Minibinder mutations against a carrier domain-containing protein

Target, a carrier domain-containing protein from Microbacteriaceae: MPWWPPSDGATDPTTGRRERPPTTGKEHMSPSEALERARALAAAVVPDDLTDVGGDEDLRDYGLDSVRVIGLLTAVRDAGGAIEYADVVGGTTLEILAAALASAHPAHQEGE

Starting binder: KKKRRRRYRRGRREKLRKILKKIAKKVKEEIDDEDSEIAKIVDKAFEIADDDDDDDDDELDDILFKILAELEKESREVFEEVKEEVKKI

Backbone model:
């Protein structure tokens, strides 16, 4: 019986899947991750679809109002973001929310 | 979408105007310092809320957020009351 046919184990000591966890290199939120977190939080409070909304667009054009802003800032703070109502005077944008979310991760995790 | 956004803002203006007047009155009754930043913001809020033909409802939102920002610094109790009044909309 010829058995050396599948000596496939000898060629790869690694299955080549060890690089799979590229999402855990840091406890750091990238700018694009922060933007997508902001979009998700905003999507929960506004009545309109935000999928194609630019980061510099005023969310008031998509149905955000004063009541929804209160809930949105609460959600950002619950996610660890540091944000104040003064930050959204003149318009609430995904960029503003993302900046708040990106700044929070190290200090908030220490607080538990 | 753009037409709905303009109509949507216009449709909520009257409720926001009424709430803003109520909130500004409450804040003014509780302020001891008429030269304070919050007192100036409240005076502006009354001006904006009394303008029936103002087509810029962003001013109503902006002045409300200025009130909230200043209240959060000055009086947590009044701040929370104002938040609850806005949420009743």
């Amino acid at each position: 019986m010829p058995w050396w046919p599948p000596s496939d184990g000898a060629t790869d000591p690694t299955t080549g899947r060890r690089e799979r966890p590229p999402t855990t290199g840091k406890e750091h939120m990238s700018p694009s991750e922060a933007l997508e977190r902001a979009r998700a939080l905003a999507a929960a409070v506004v009545p309109d679809d935000l999928t194609d909304v630019g980061g510099d667009e005023d969310l008031r054009d998509y149905g955000l109002d004063s009541v929804r802003v209160i809930g949105l800032l609460t959600a950002v703070r619950d996610a660890g973001g540091a944000i104040e109502y003064a930050d959204v005077v003149g318009g609430t944008t995904l960029e503003i929310l993302a900046a708040a979310l990106a700044s929070a991760h190290p200090a908030h995790q220490e607080g538990e | 979408k753009k037409k709905r956004r303009r109509r949507y803002r216009r449709g909520r203006r009257e409720k926001l105007r009424k709430i803003l007047k109520k909130i500004a009155k409450k804040v003014k009754e509780e302020i001891d310092d008429e030269d304070s930043e919050i007192a100036k913001i409240v005076d502006k809020a009354f001006e904006i809320a009394d303008d029936d033909d103002d087509d810029d409802d962003d001013e109503l939102d902006d002045i409300l957020f200025k009130i909230l920002a200043e209240l959060e610094k000055e009086s947590r109790e009044v701040f929370e009351e104002v938040k609850e009044e806005v949420k009743k909309i």

Every structure and every effect on binding described here is a computed estimate, plausible perhaps, but not a measurement.

Trial 1. The mutation K87->M removes a charge from helix 4 of the binder, where the lysine rests against target I70. The predicted effect on binding is unfavorable, so the starting binder remains the parent sequence, the best design so far and the basis for the next mutation. Methionine still meets target I70, but the binder shifts, parting its R5 from target D61 and its Y8 from target G63. The local contact does not explain this movement.

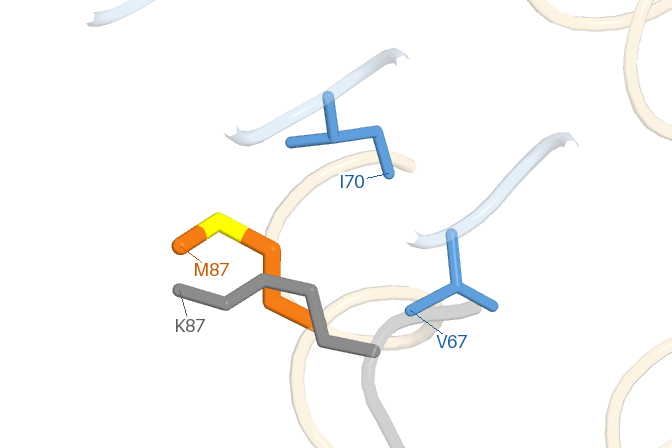
K87->M beside target V67 and I70, with the old side chain in gray, the new one in orange and target residues in blue. Throughout, dashed lines are the polar contacts of just the one model drawn; the description keeps to bonds found in a majority of the models.

Trial 2. K15->R alters a lysine in binder helix 1 that has no lasting contact with the target. For this variant, the modelled association is disfavored relative to the parent sequence. The arginine forms a salt bridge with target D65 but also approaches target R68, while binder K66 and A69 lose their contacts with target V89 and A86. Repulsion between the arginines and the lost packing may outweigh the new ion pair.

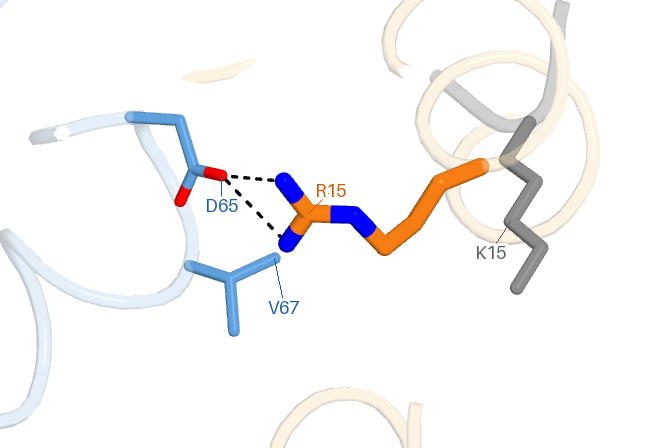
K15->R with target D65 and V67.

Trial 3. In binder helix 3, D61->N replaces an aspartate that hydrogen-bonds to target S66. Introduced into this binder, it is predicted to be a neutral change for binding, and the aspartate is retained. Asparagine also bonds to target S66, which suggests that the serine needs a polar partner of about this size, charged or not.

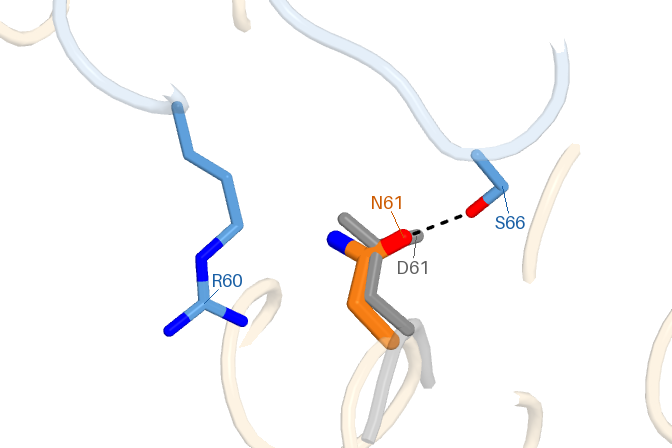
Binder D61->N with target R60 and S66.

Trial 4. R4->H/R9->Q/L64->S/E72->Y changes both the N-terminal loop and helix 3. Binder R4, R9 and E72 form salt bridges with target D48, D61 and R77, respectively, and binder L64 grazes target S66. Computationally, the variant binds far less favorably than the parent sequence. It cannot be placed reliably on the target, so there are no new contacts to interpret. Removing several complementary charges at once is a plausible cause, although no single mutation can be blamed.

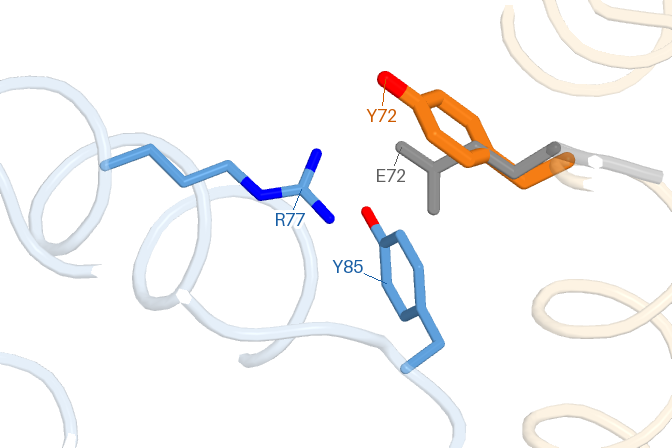
E72->Y with target R77 and Y85, the variant superimposed on the pose of the parent sequence.

Trial 5. R4->H is now made alone, replacing the loop arginine that lies against target D48 and pairs with its charge. Assessed against the target, the variant shows a predicted loss in affinity. Histidine finds no stable partner, the pose moves, and binder R5 and Y8 release target D61 and G63. A shorter, mostly neutral side chain is probably less able to hold the loop near this acidic surface.

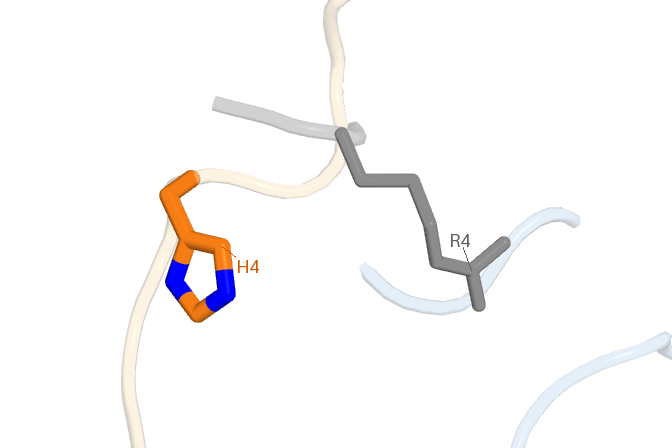
R4->H, with the earlier binder superimposed on the new pose and no target residue near enough to be drawn.

Trial 6. E72->I puts a branched hydrocarbon in place of the helix 3 glutamate that pairs with target R77. The mutation is predicted to weaken binding. Isoleucine settles against target Y85, but the bridge to R77 disappears, as does the one between binder R4 and target D48. Extra nonpolar contact apparently does not compensate for depriving the target arginine of its counter-charge.

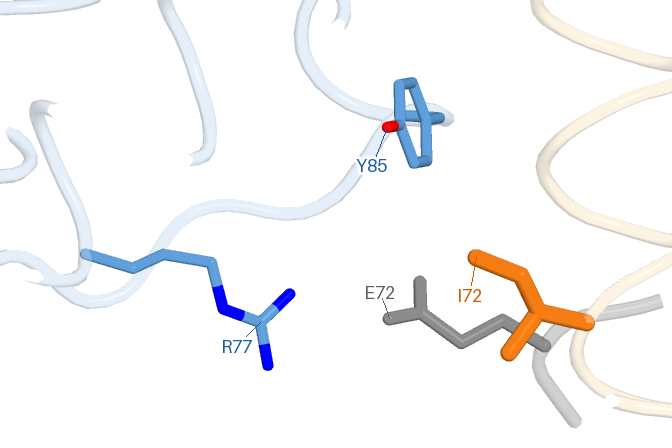
E72->I with target R77 and Y85.

Trial 7. D62->W replaces a helix 3 aspartate that forms a salt bridge with target R60, touches target V89 and hydrogen-bonds to the backbone of target G90. The computed effect on binding is unfavorable. Tryptophan lies against target R60 and V69 without reproducing the polar bonds, and binder R5 loses its bridge to target D61. The large ring seems a poor exchange for a small carboxylate at this partly polar site.

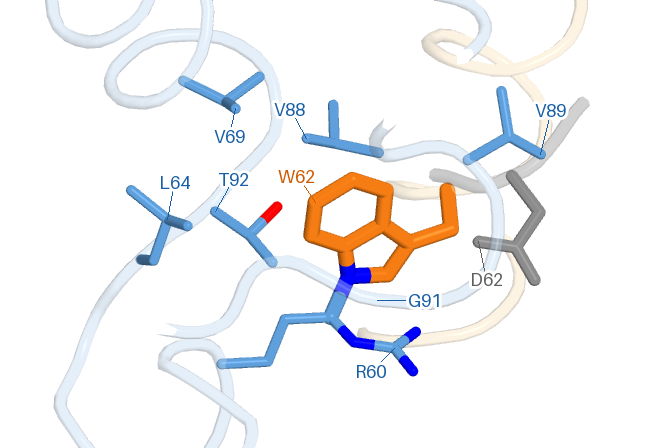
D62->W among target residues including R60, V69, V88 and V89.

Trial 8. Y8->K exchanges the loop tyrosine lying against target G63 for a flexible, charged residue. For the binder carrying it, association is predicted to be disfavored relative to the parent sequence. Lysine makes no persistent contact, the pose changes, and binder D58 loses its salt bridge to target R60. Glycine leaves the target backbone exposed, and a flat ring probably covers such a surface better than a lysine can.

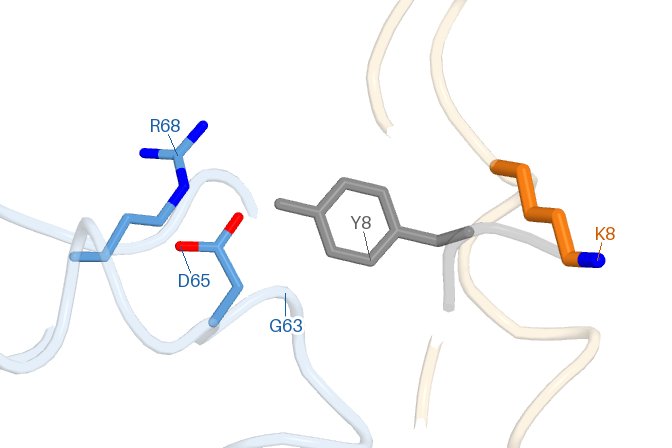
Y8->K with target G63, D65 and R68.

Trial 9. R12->I/L68->R/K83->Q/V86->H spans helices 1, 3 and 4. Binder R12 pairs with target D65, and the other residues all touch target I70, with L68 also reaching target Y85 and V86 reaching target S66 and V67. Together, the mutations are a predicted setback for binding. Binder I12 makes no lasting contact, while binder R68, Q83 and H86 stay on target I70, the arginine bonding to the backbone of target S66 and the glutamine to target Y85. Surrounding a hydrophobic residue with polar groups may cost more than these hydrogen bonds return, but the individual effects are not separated.

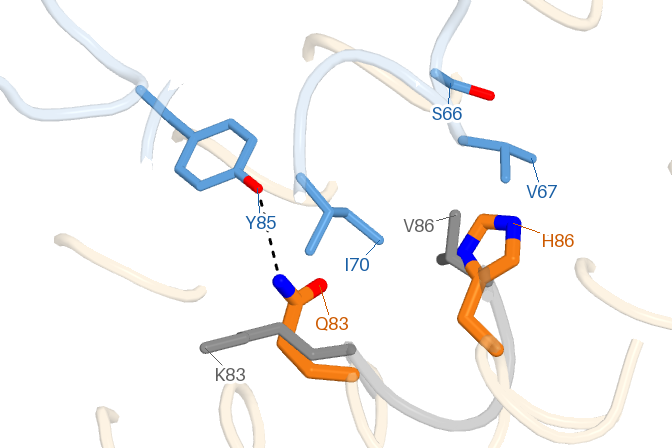
V86->H and K83->Q with target S66, V67, I70 and Y85.

Trial 10. L68->I swaps the helix 3 leucine that contacts target I70 and Y85 for its isomer. In the computation, this binder binds less favorably than the parent sequence. Isoleucine keeps the same partners, yet the pose shifts, binder D61 nears the like-charged target D65, and binder R4 and R5 lose their salt bridges. Branching closer to the backbone may alter how the helix seats, implying that shape matters here as well as hydrophobicity.

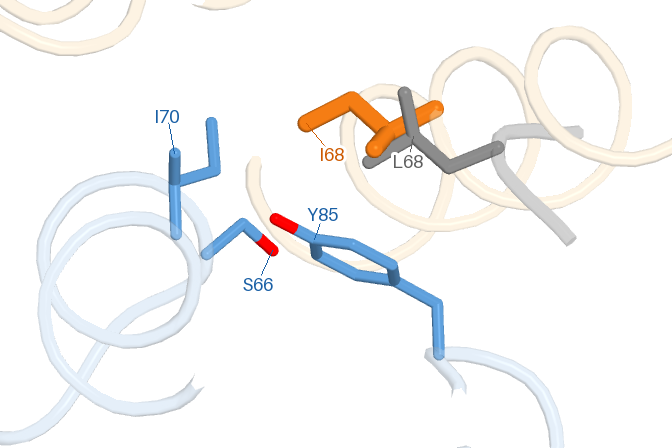
L68->I with target S66, I70 and Y85.

Trial 11. L64->H changes a helix 3 leucine that only brushes target S66. Modelled against the target, the variant loses affinity. Histidine both presses against the serine and hydrogen-bonds to it, but binder D62 comes away from target V89, and binder R76 approaches target R77. This repulsion, or the cost of stripping water from the histidine, may exceed the value of the added bond.

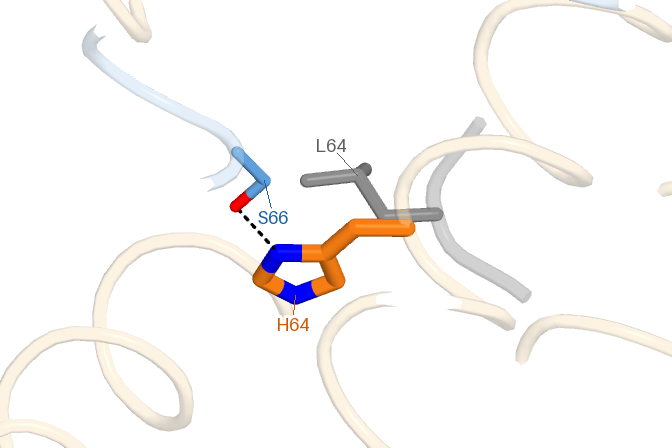
Binder L64->H with target S66.

Trial 12. F65->M replaces the helix 3 phenylalanine that sits among target S66, V69, Y85 and V88. The mutation is predicted to strengthen binding, and the variant becomes the parent sequence. Methionine retains only target S66 and V69, but binder D61 and E72 gain hydrogen bonds to the backbone of target S66 and Y85. Binder Y8 also reaches target D65, although R4 and R5 give up their earlier salt bridges. A slimmer, flexible side chain may let the helix settle into a better position than the rigid ring allows.

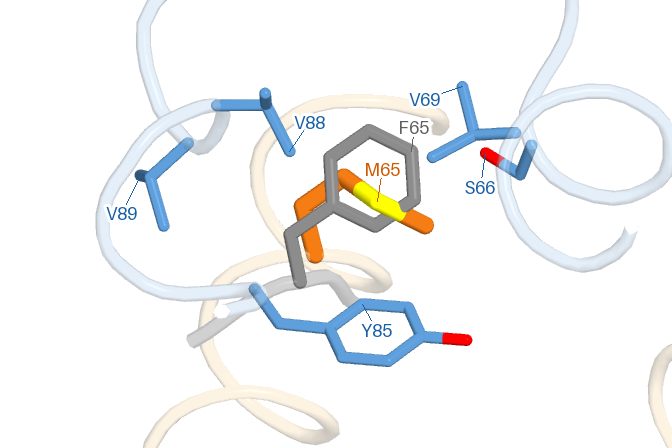
F65->M with target S66, V69, Y85, V88 and V89.

Trial 13. R4->A/R5->K/L64->K/K66->Y is made in the new parent sequence. Here binder R4 skims target D61, R5 pairs with target D48, L64 rests on target S66 and K66 on target V89. The predicted effect on binding is strongly unfavorable. Neither new loop residue holds the target, binder K64 stays on the serine, and Y66 hardly reaches the valine. The pose shifts, and binder V86 and I89 leave target V67. Poorer anchoring of the loop may contribute, though the mutations cannot be judged separately.

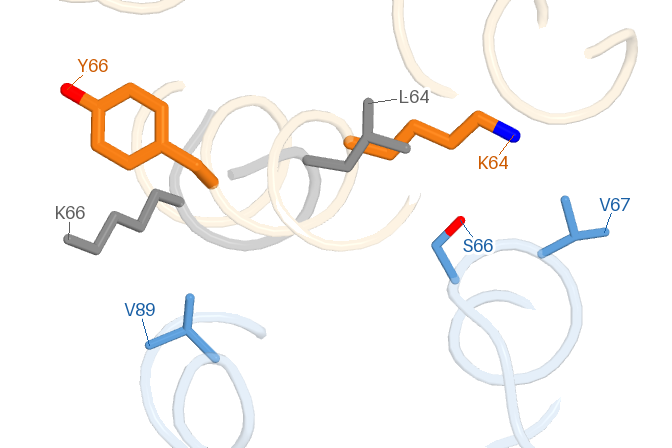
L64->K and K66->Y with target S66, V67 and V89.

Trial 14. F79->W enlarges the helix 4 ring that contacts target Y85. For this binder, the computed association is heavily disfavored relative to the parent sequence. Tryptophan reaches target I70 as well as Y85, but the binder is displaced, separating its Y8, L64 and K87 from target D65, S66 and I70, respectively. The indole probably acts as a wedge, gaining local contact at the expense of the wider fit.

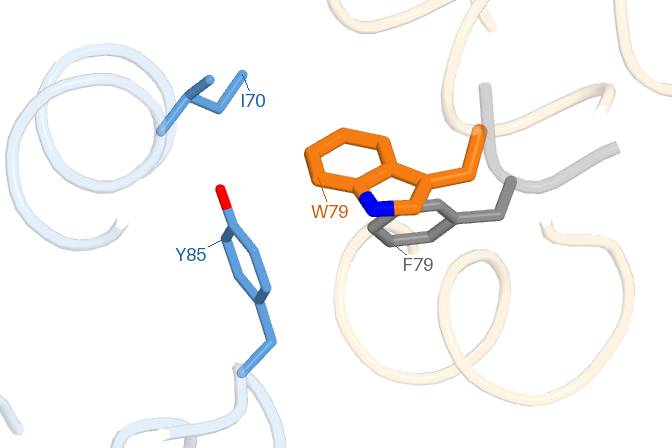
F79->W with target I70 and Y85.

Trial 15. I23->A trims a helix 1 residue that has no sustained contact with the target. Introduced into this binder, it is a predicted improvement for binding and joins M65 in the parent sequence. Alanine does not engage the target either. Elsewhere, binder Y8 gains a hydrogen bond to target S66 and binder D61 packs against that serine, while binder L64 leaves it and D62 loses its bridge to target R60. The benefit appears indirect, perhaps arising from how the binder's helices fit together, and the contacts do not settle its cause.

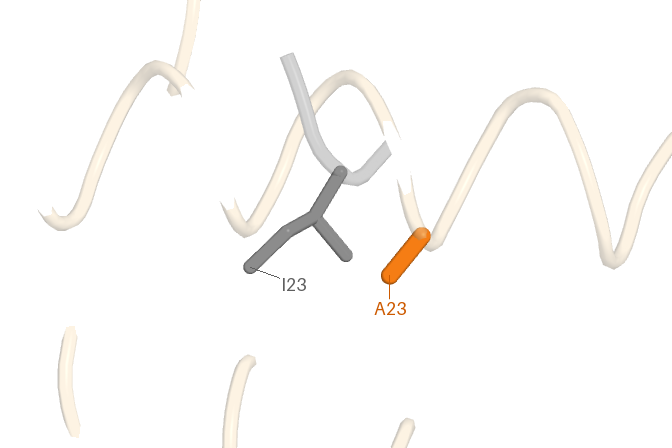
I23->A, with no target residue near enough to be drawn.

Trial 16. V86->I adds a carbon to the helix 4 valine that lies against target V67 and I70. Computationally, the variant binds much less favorably than the parent sequence. Isoleucine keeps those partners, but the pose moves, binder K83 leaves target I70, and binder Y8 loses target D65 and S66. Binder R12 gains a salt bridge with target D65 while nearing the like-charged target R68. The valine's site seems too snug for even this small enlargement.

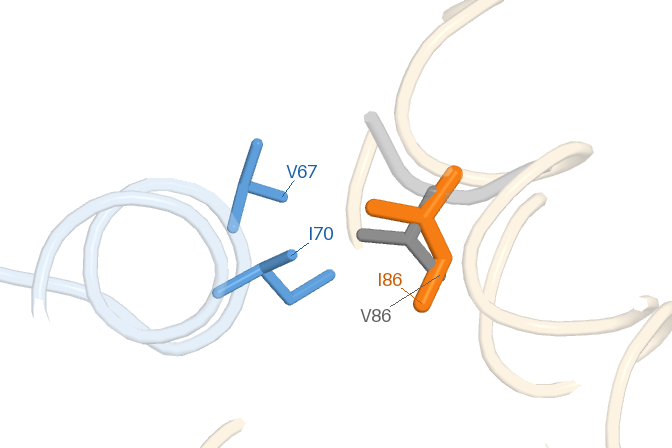
V86->I with target V67 and I70.

Trial 17. K2->R/R12->E/F79->I/K83->I combines changes near the N-terminus with changes in helix 4. Binder K2 and R12 have no stable target partners in the parent sequence, F79 touches target Y85, and K83 lies on target I70 close to the positive target R77. The variant shows a predicted gain in affinity, and all its mutations are carried forward. Binder R2 and E12 remain unengaged, I79 keeps target Y85, and I83 spans target I70 and Y85. Trading a repelled lysine for hydrophobic packing is a reasonable explanation, but the trial does not isolate it.

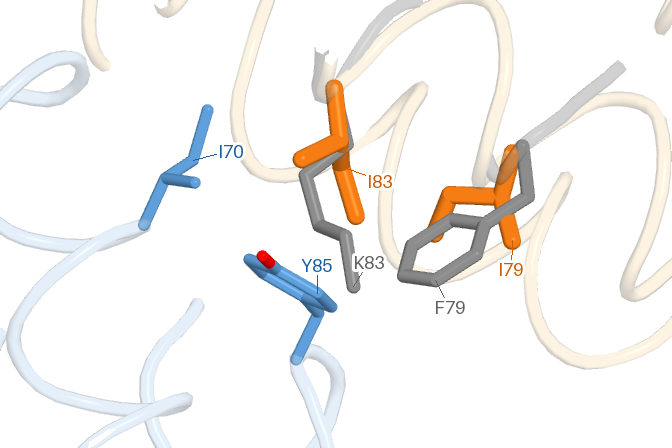
K83->I and F79->I with target I70 and Y85.

Trial 18. I19->S places a small polar residue in helix 1, where the isoleucine makes no regular contact with the target. The mutation is predicted to weaken binding greatly. Serine has no target partner either, so the contacts offer no explanation. The isoleucine may support the binder's own fold, a role for which serine is poorly suited.

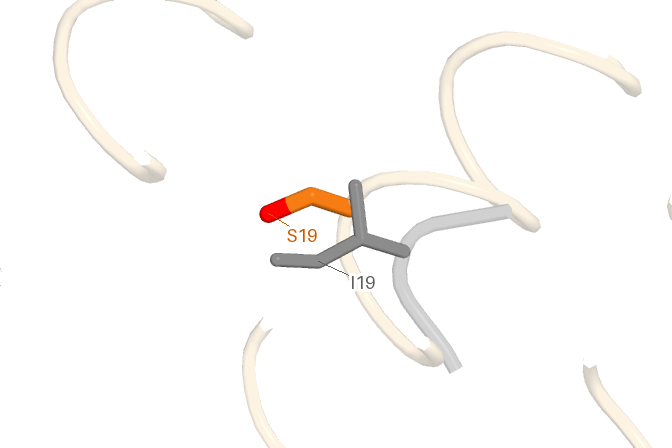
I19->S, with no target residue close enough to be shown.

Trial 19. R4->K conserves the charge of the loop arginine, which now forms a salt bridge with target D48 and a backbone-to-backbone hydrogen bond with target D61. The prediction is essentially no effect on binding, and arginine stays. Lysine keeps the backbone bond and loses the bridge, while binder Y8 gains contact with target V67. Taken with the histidine result in an earlier background, this suggests that positive charge matters more here than the particular ion pair.

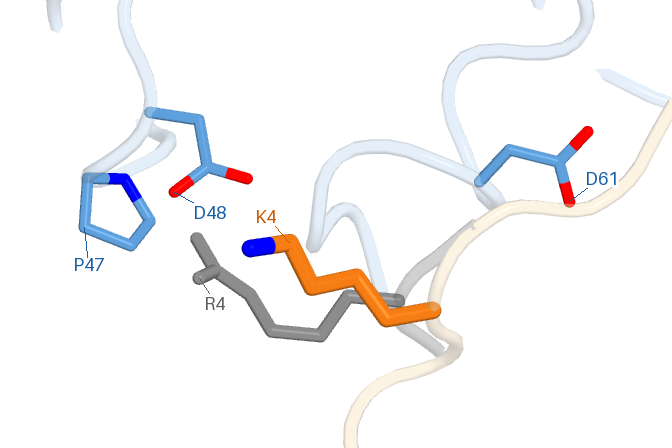
R4->K with target P47, D48 and D61.

The best design overall carries K2->R/R12->E/I23->A/F65->M/F79->I/K83->I. It is predicted to bind far better than the starting binder, and its interface is modelled with confidence.

Final binder: KRKRRRRYRRGEREKLRKILKKAAKKVKEEIDDEDSEIAKIVDKAFEIADDDDDDDDDELDDILMKILAELEKESREVIEEVIEEVKKI

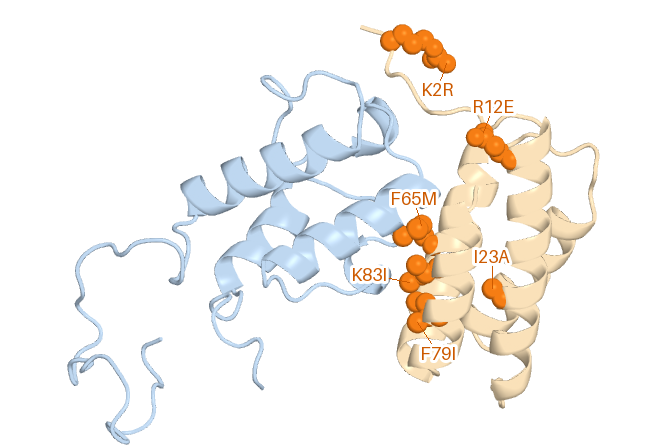
The whole final complex, with the target in pale blue, the binder in pale orange and the side chains that differ from the start as orange spheres.

The predictions favor a binder that covers target V67, V69, I70 and Y85 with closely fitted aliphatic side chains. In binder helix 3 these are a flexible M65 and L68, with A69 against target Y85 and A86. In helix 4 they are a compact V86 together with I79 and I83, although the support for these isoleucines comes only from a combined trial. Binder L16 adds cover on target V67.

Around this patch, the favored partners are polar. Binder position 61 takes aspartate or asparagine to hydrogen-bond with target S66, and E72 supplies the counter-charge for target R77. A basic loop from binder K3 to R6 meets target D48, D58, D61 and D65, with arginine or lysine serving at position 4 and an aromatic Y8 alongside. Away from the target, helix 1 fares better with alanine at 23 and with isoleucine kept at 19.

The predictions disfavor added bulk at binder positions 62, 79 and 86, altered branching at 68, and loss of the acid at 72 or the ring at 8. They also argue against arginine at 15, histidine at 64 and methionine at 87. A new salt bridge, hydrogen bond or packing contact is not enough in itself, since many variants that gain one lose others and are predicted to bind less well.